Nanobody substitutions against a Pseudoalteromonas antitoxin

The nanobody covers a hydrophobic patch formed largely by helices, a neighbouring polar loop and the C-terminal end of its target, an MbcA/ParS/Xre antitoxin family protein from Pseudoalteromonas. Every structure and binding outcome here is computed, not measured.

Target: MDKVRQEDLQRTAQVALKTFFNIMKAWQIEPYKQKTLLGARGAHIYEQWQQGCAGSLSEDVLIRISYVIGIYRGLGLIFNDRLQADSWINKPNEHFDGLSALEYILDDVDEGLKNVRTLIDII

Starting nanobody: EVQLVESGGGLVQAGGSLRLFCAASGFTISRYHMAWLRQAPGKRREWVALIPSSGSTHYADSVKDRFTISRDNAKNTVSLQMNSLKPEDTAIYFCARFESLKRYLWGQGTQVTVSS

The predicted pose of the binder on its target:
Amino acid sequence: MDKVRQEDLQRTAQVALKTFFNIMKAWQIEPYKQKTLLGARGAHIYEQWQQGCAGSLSEDVLIRISYVIGIYRGLGLIFNDRLQADSWINKPNEHFDGLSALEYILDDVDEGLKNVRTLIDII
Amino acid sequence: EVQLVESGGGLVQAGGSLRLFCAASGFTISRYHMAWLRQAPGKRREWVALIPSSGSTHYADSVKDRFTISRDNAKNTVSLQMNSLKPEDTAIYFCARFESLKRYLWGQGTQVTVSS
Repeated sequence: MDKVRQEDLQRTAQVALKTFFNIMKAWQIEPYKQKTLLGARGAHIYEQWQQGCAGSLSEDVLIRISYVIGIYRGLGLIFNDRLQADSWINKPNEHFDGLSALEYILDDVDEGLKNVRTLIDII
Repeated sequence: EVQLVESGGGLVQAGGSLRLFCAASGFTISRYHMAWLRQAPGKRREWVALIPSSGSTHYADSVKDRFTISRDNAKNTVSLQMNSLKPEDTAIYFCARFESLKRYLWGQGTQVTVSS
């Protein structure tokens, strides 16, 4: 991997993480749940990412972040009110048999993110 | 009155096939996003397949390439073709119409039992 591509991957990781954590703040998600969404194994890695001290991110972490961003943006298009859009992820939902979308995602993060994004995209 | 009625369930051996039908009355099925969900004993109801009012069908990973959702606008029905059935596909299957980002309109369900 040449120096230019490594710097591009590092910039991508920093932007992705910053956006992810801004969404976590908007959705008021607890740190434990944020670790689960990212797949951050080990407390030191999560803390480094939160501080913007990431090198490159693995493809699966970037994909999870991209789904989170897609859901966030899609909710903003569906709801007229940003407060309603930001609260939806935590509200009980019949599409998930009474679980919130967040609870549903945390049971199986990769499939859960995909399925919630599909629901958002078709509306 | 708006209703969804499922049919076509039954007992089948593993590796076999079944076709479920969902008859809609009181509305035009093609104007809505429609889904199949299922509930196995002791588990939460889970999404299986989705046919949007327009665009591509979607499937849960567990049934992809084995199940096919389709719509017959002339008969106002949605169907689910289930191939290569496994014992873990045993469940009550529900037809659902999307009402909102939080709600479905539900049918009564039809039992599918896959014996080993």

Numbering is sequential along each chain and follows no antibody scheme. The binder's CDR3 lies against the target's patch (I78, F79, W88, I120, I123) and loop (N93 to H95). CDR1 and CDR2 meet target T118 and I122, while the framework reaches target D97, L99, E111, K114 and N115. Each trial makes substitutions in the parent, the best design so far, and is compared with it.

Trial 1. With L to G at position 101 and R to Y at position 103, the design is predicted to bind worse. In the parent, binder L101 lies against the target's hydrophobic patch and binder R103 against target E94. The variant has no reliable pose. Losing the leucine side chain is a plausible cause, but the substitutions cannot be separated here.

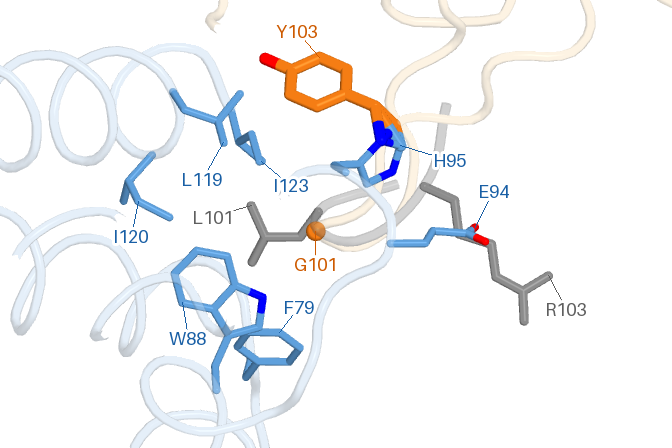
L to G at 101 and R to Y at 103, with old side chains gray, new ones orange and target residues, including F79, W88 and E94, blue. Throughout, dashed lines are the polar contacts of just the one model drawn; the description keeps to bonds found in a majority of the models.

Trial 2. R to T at position 103, on its own, scores below the parent. The long arginine of this CDR3 position rests on target E94. The threonine variant cannot be placed with confidence, so its contacts offer no explanation.

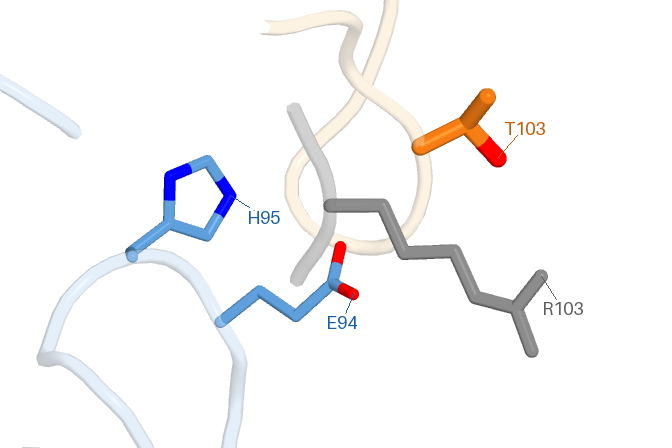
R to T at 103, beside target E94 and H95.

Trial 3. P to G at position 52 is expected to give a weaker binder. This CDR2 proline only grazes target I122, and the variant's pose is uncertain. Glycine may make the loop too flexible.

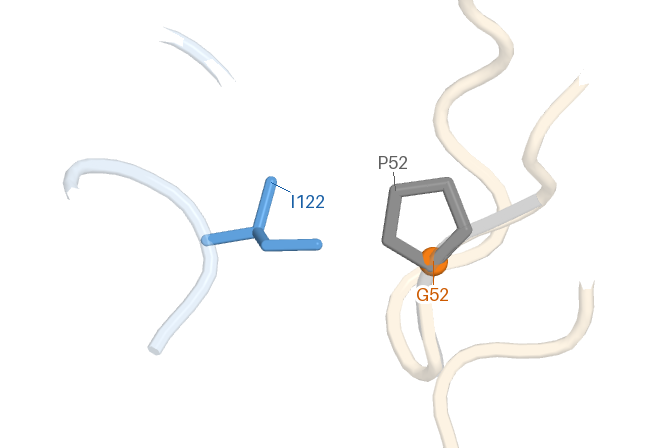
P to G at 52, overlaid on the parent's pose near target I122.

Trial 4. H to D at position 33 together with K to A at position 102 scores below the parent. Binder H33, in CDR1, touches target I122 and hydrogen-bonds to its backbone, while binder K102, in CDR3, lies against target W88 and N93. No dependable pose emerges, and either substitution could be responsible.

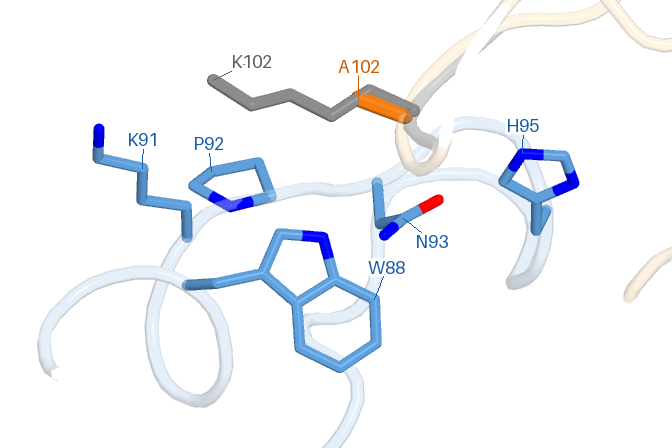
K to A at 102, among target W88, K91 and N93.

Trial 5. L to A at position 101 is predicted to bind worse, and its pose is uncertain. Alanine is probably too short to span target I78, F79, W88, I120 and I123 as leucine does. That also fits the glycine variant in trial 1.

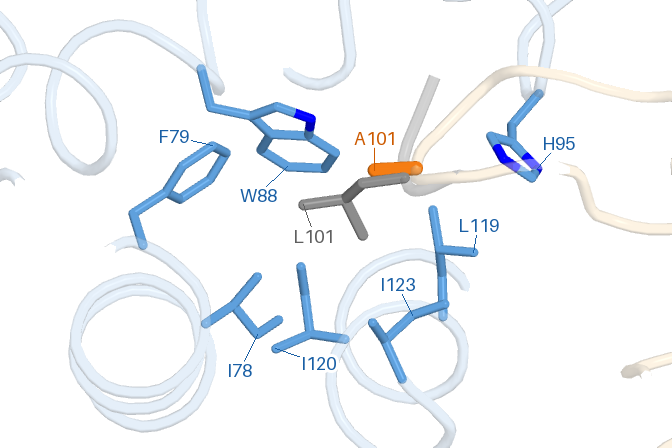
L to A at 101, overlaid on the parent's pose with target I78, F79, W88 and I120.

Trial 6. K to N at position 102 scores above the parent and is carried forward. The lysine sits close to target K91, another positive charge. Asparagine removes that pairing and hydrogen-bonds to target W88, keeping the contact with target N93 and the backbone bond to target E94. Binder R45 also gains a salt bridge to target D97. Less repulsion and better polar pairing are likely reasons.

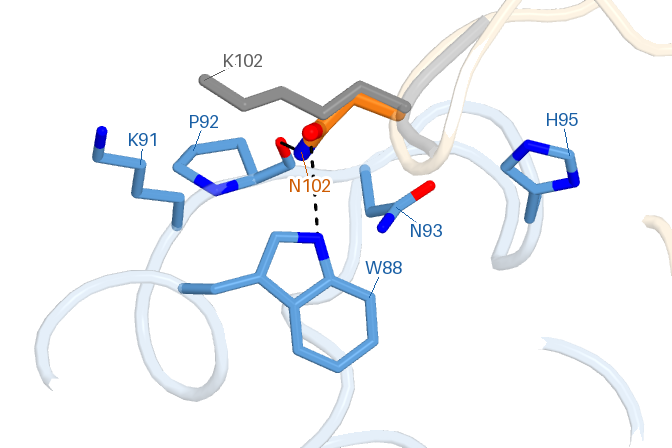
K to N at 102, beside target W88, K91 and N93.

Trial 7. Combining F to I at position 98 with R to T at position 103 is expected to make a far stronger binder, which becomes the parent. In CDR3, F98 touches target H95, L119 and I122, whereas I98 touches only H95. Threonine keeps the arginine's backbone bond to target H95 but loses its contact with target E94. These losses do not explain the gain. The threonine substitution scores lower in trial 2, so its effect may depend on its neighbours, and the isoleucine is not tested alone.

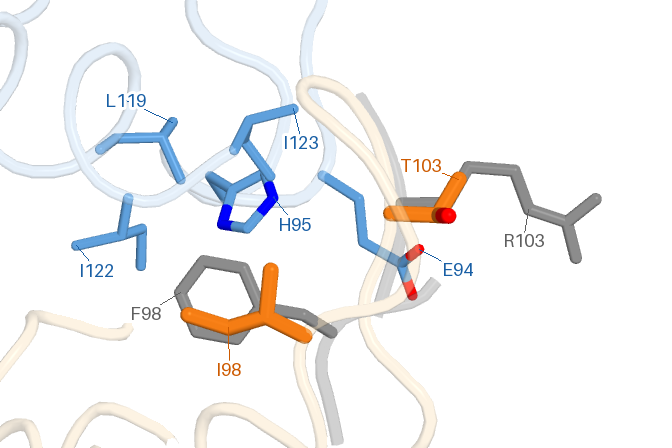
F to I at 98 and R to T at 103, with target E94, H95, L119 and I122.

Trial 8. L to V at position 101 plus Y to R at position 104 is predicted to bind worse. Valine still touches target I78, F79 and W88 but no longer reaches L119, I120 or I123. At the end of CDR3, arginine stays against target H95, as tyrosine does, and adds a salt bridge to target D97. Binder R44 and R45, however, lose hydrogen bonds to that aspartate. Either the thinner packing or this rearrangement could account for the drop.

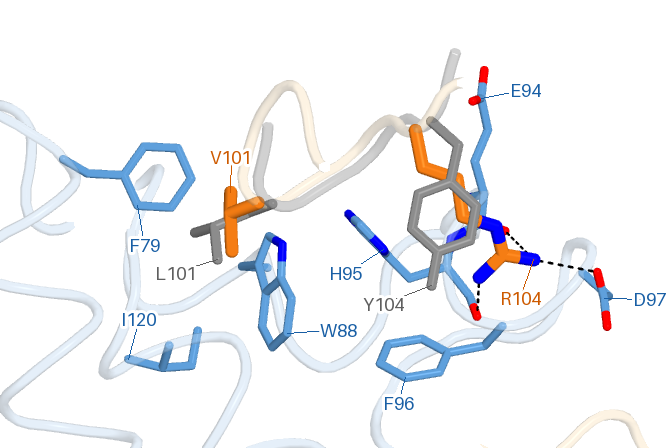
L to V at 101 and Y to R at 104, with target F79, W88, H95 and D97.

Trial 9. L to Q at position 50 scores far below the parent. This CDR2 leucine rests against target I122, and the glutamine variant has no trustworthy pose. A polar amide is probably a poor partner for that nonpolar side chain.

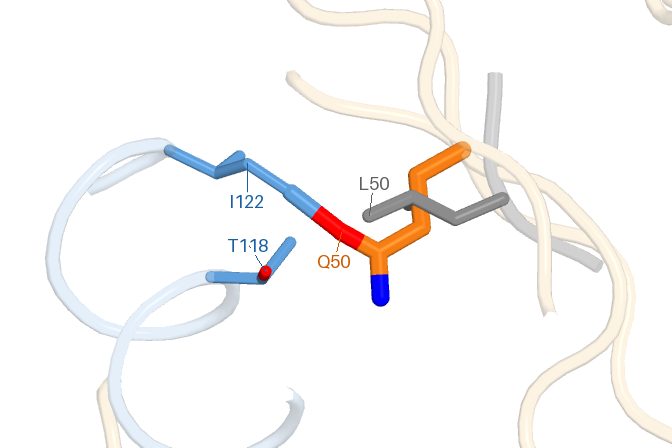
L to Q at 50, near target T118 and I122.

Trial 10. T to K at position 103 is expected to yield a weaker binder. Both residues make a backbone hydrogen bond to target H95, and lysine forms no salt bridge with nearby target E94. Binder W106 loses its hydrogen bond to that glutamate, but the contacts give no clear explanation.

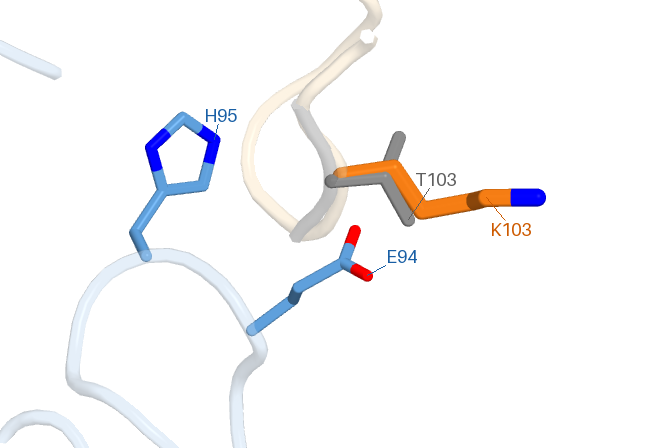
T to K at 103, beside target E94 and H95.

Trial 11. With Y to L at position 104, the design is predicted to bind better and becomes the parent. Leucine gives up the tyrosine's hydrogen bond to target H95 but still lies against it and keeps the backbone bond to target E94. Binder R45 and T103 gain contacts with that glutamate, while binder W106 loses its bond to it. A compact nonpolar side chain may let the neighbours settle more closely.

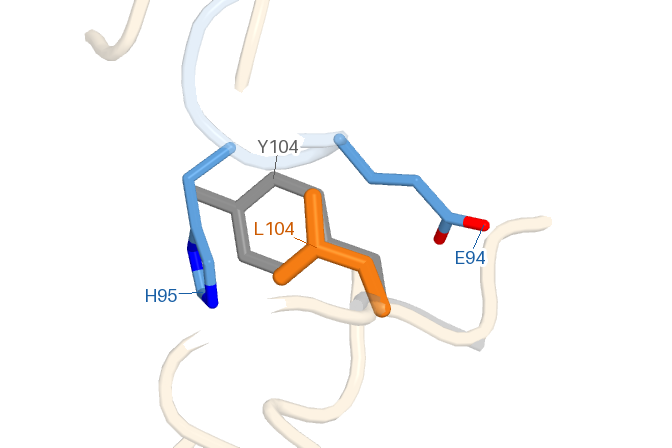
Y to L at 104, against target E94 and H95.

Trial 12. L to E at position 101 scores about level with the parent and is not kept. Glutamate holds on to target F79 and W88 and the backbone bond to target N93, but loses target I78, L119, I120 and I123. The contacts do not explain why a charge is tolerated here. Its length may preserve enough packing on the aromatic rings, which alanine would lack.

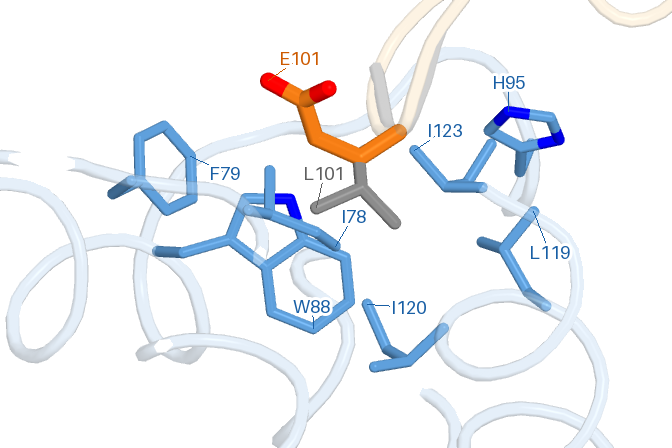
L to E at 101, among target I78, F79, W88 and I120.

Trial 13. I to V at position 98 is predicted to bind about as well, and the parent stays. Both side chains touch only target H95, so the extra carbon of isoleucine appears to add little.

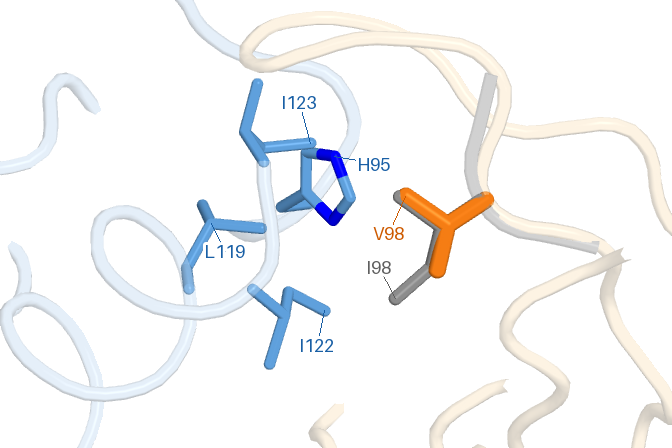
I to V at 98, near target H95, L119 and I122.

Trial 14. L to M at position 101 with L to F at position 104 scores far below the parent. Methionine retains target I78, W88 and I123 but loses F79, L119 and I120. Phenylalanine makes the same contacts as the leucine it replaces, although binder T103 comes away from target E94. Poorer filling of the patch, a bulky ring at 104, or both may be responsible.

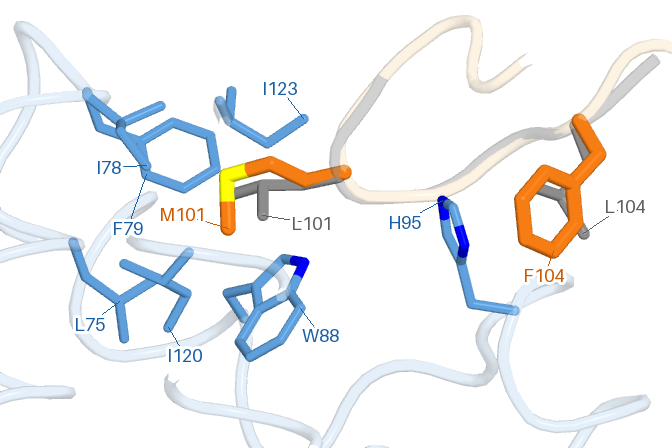
L to M at 101 and L to F at 104, with target I78, F79, W88 and H95.

Trial 15. P to S at position 52 leaves predicted binding about unchanged and is not adopted. Proline now rests on target I122, whereas serine hardly reaches it, suggesting that this contact contributes little.

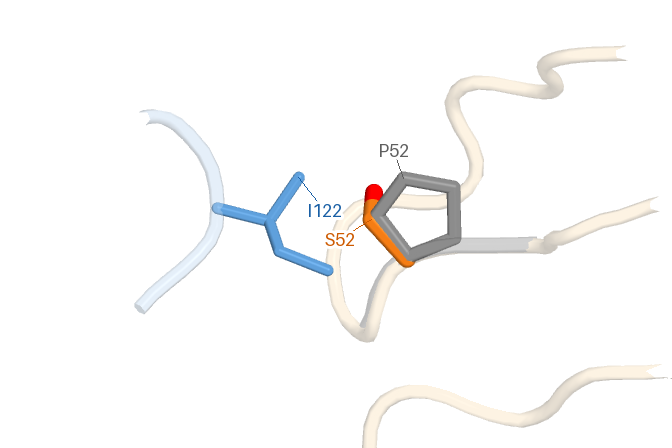
P to S at 52, next to target I122.

Trial 16. L to N at position 104 is expected to produce a far weaker binder. Asparagine trades packing against target H95 for a hydrogen bond to it, and binder R45 loses its bond to the backbone of target E94. New hydrogen bonds elsewhere apparently do not make up for these losses.

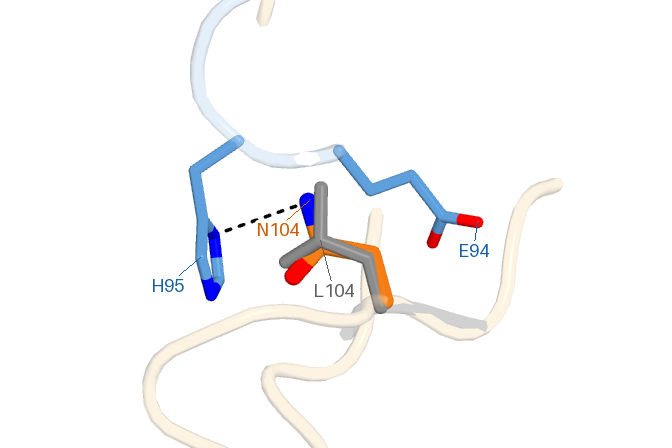
L to N at 104, beside target E94 and H95.

Trial 17. L to S at position 104 is predicted to bind far worse. Serine likewise hydrogen-bonds to target H95 without packing against it, and the framework contacts around target D97 and N115 rearrange. Both small polar residues thus suggest that covering the histidine matters more than bonding to it.

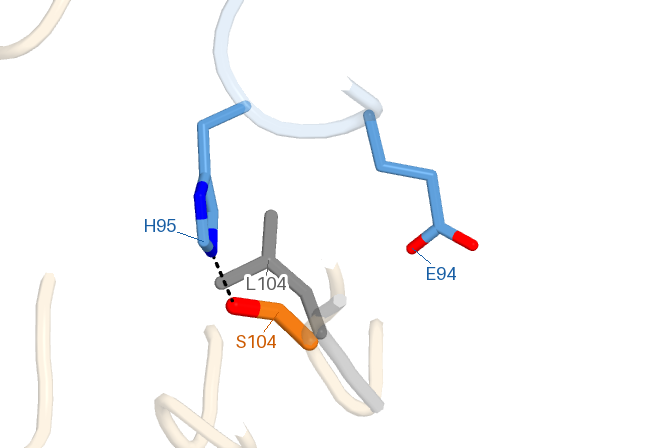
L to S at 104, beside target E94 and H95.

Trial 18. P to K at position 52 scores far below the parent. Lysine still touches target I122, but binder R44 and R45 lose contacts with target D97, and R45 also loses its bond to target E94. The long, charged side chain may shift the whole nanobody, which small serine would not need to do.

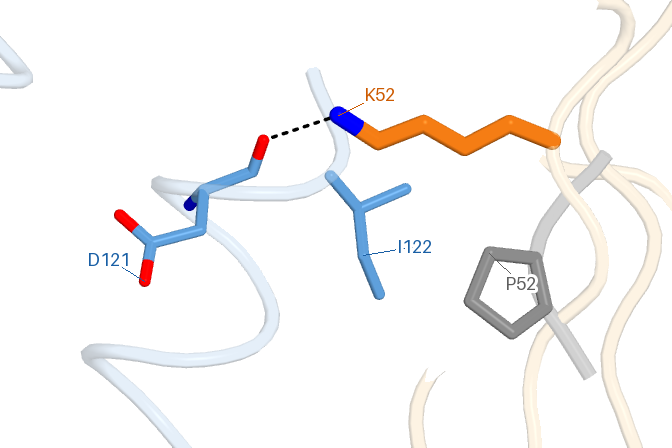
P to K at 52, near target D121 and I122.

The best design is the one from trial 11, with I98, N102, T103 and L104 as its substitutions. It is predicted to bind far better than the starting nanobody, and its interface is modelled with confidence.

Final nanobody: EVQLVESGGGLVQAGGSLRLFCAASGFTISRYHMAWLRQAPGKRREWVALIPSSGSTHYADSVKDRFTISRDNAKNTVSLQMNSLKPEDTAIYFCARIESLNTLLWGQGTQVTVSS

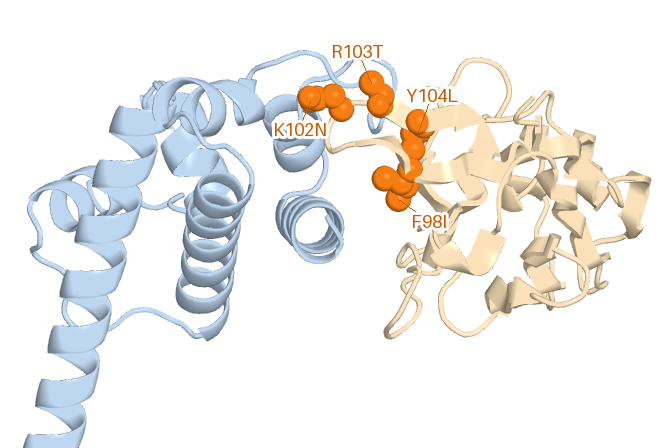
The final complex, with the target pale blue, the binder pale orange and side chains that differ from the start as orange spheres.

Against this target, the predictions favor a CDR3 that covers the hydrophobic patch and hydrogen-bonds along the loop from target N93 to H95. Leucine at binder position 101 covers the patch most fully, although glutamate scores similarly and alanine scores lower. Position 102 favors neutral asparagine over lysine near target W88 and K91. Isoleucine or valine at 98 suits target H95, in combination with threonine at 103. Position 104 favors leucine packed against that histidine.

Around target I122, the predictions favor leucine at binder position 50 and proline or serine at 52. Binder H33 also contacts that isoleucine, and framework R44, R45 and D61 pair with target D97 and K114, but none of these binder residues is tested alone. The substitutions to avoid are glutamine at 50, glycine or lysine at 52, a very short side chain at 101, lysine at 103 and a small polar residue at 104.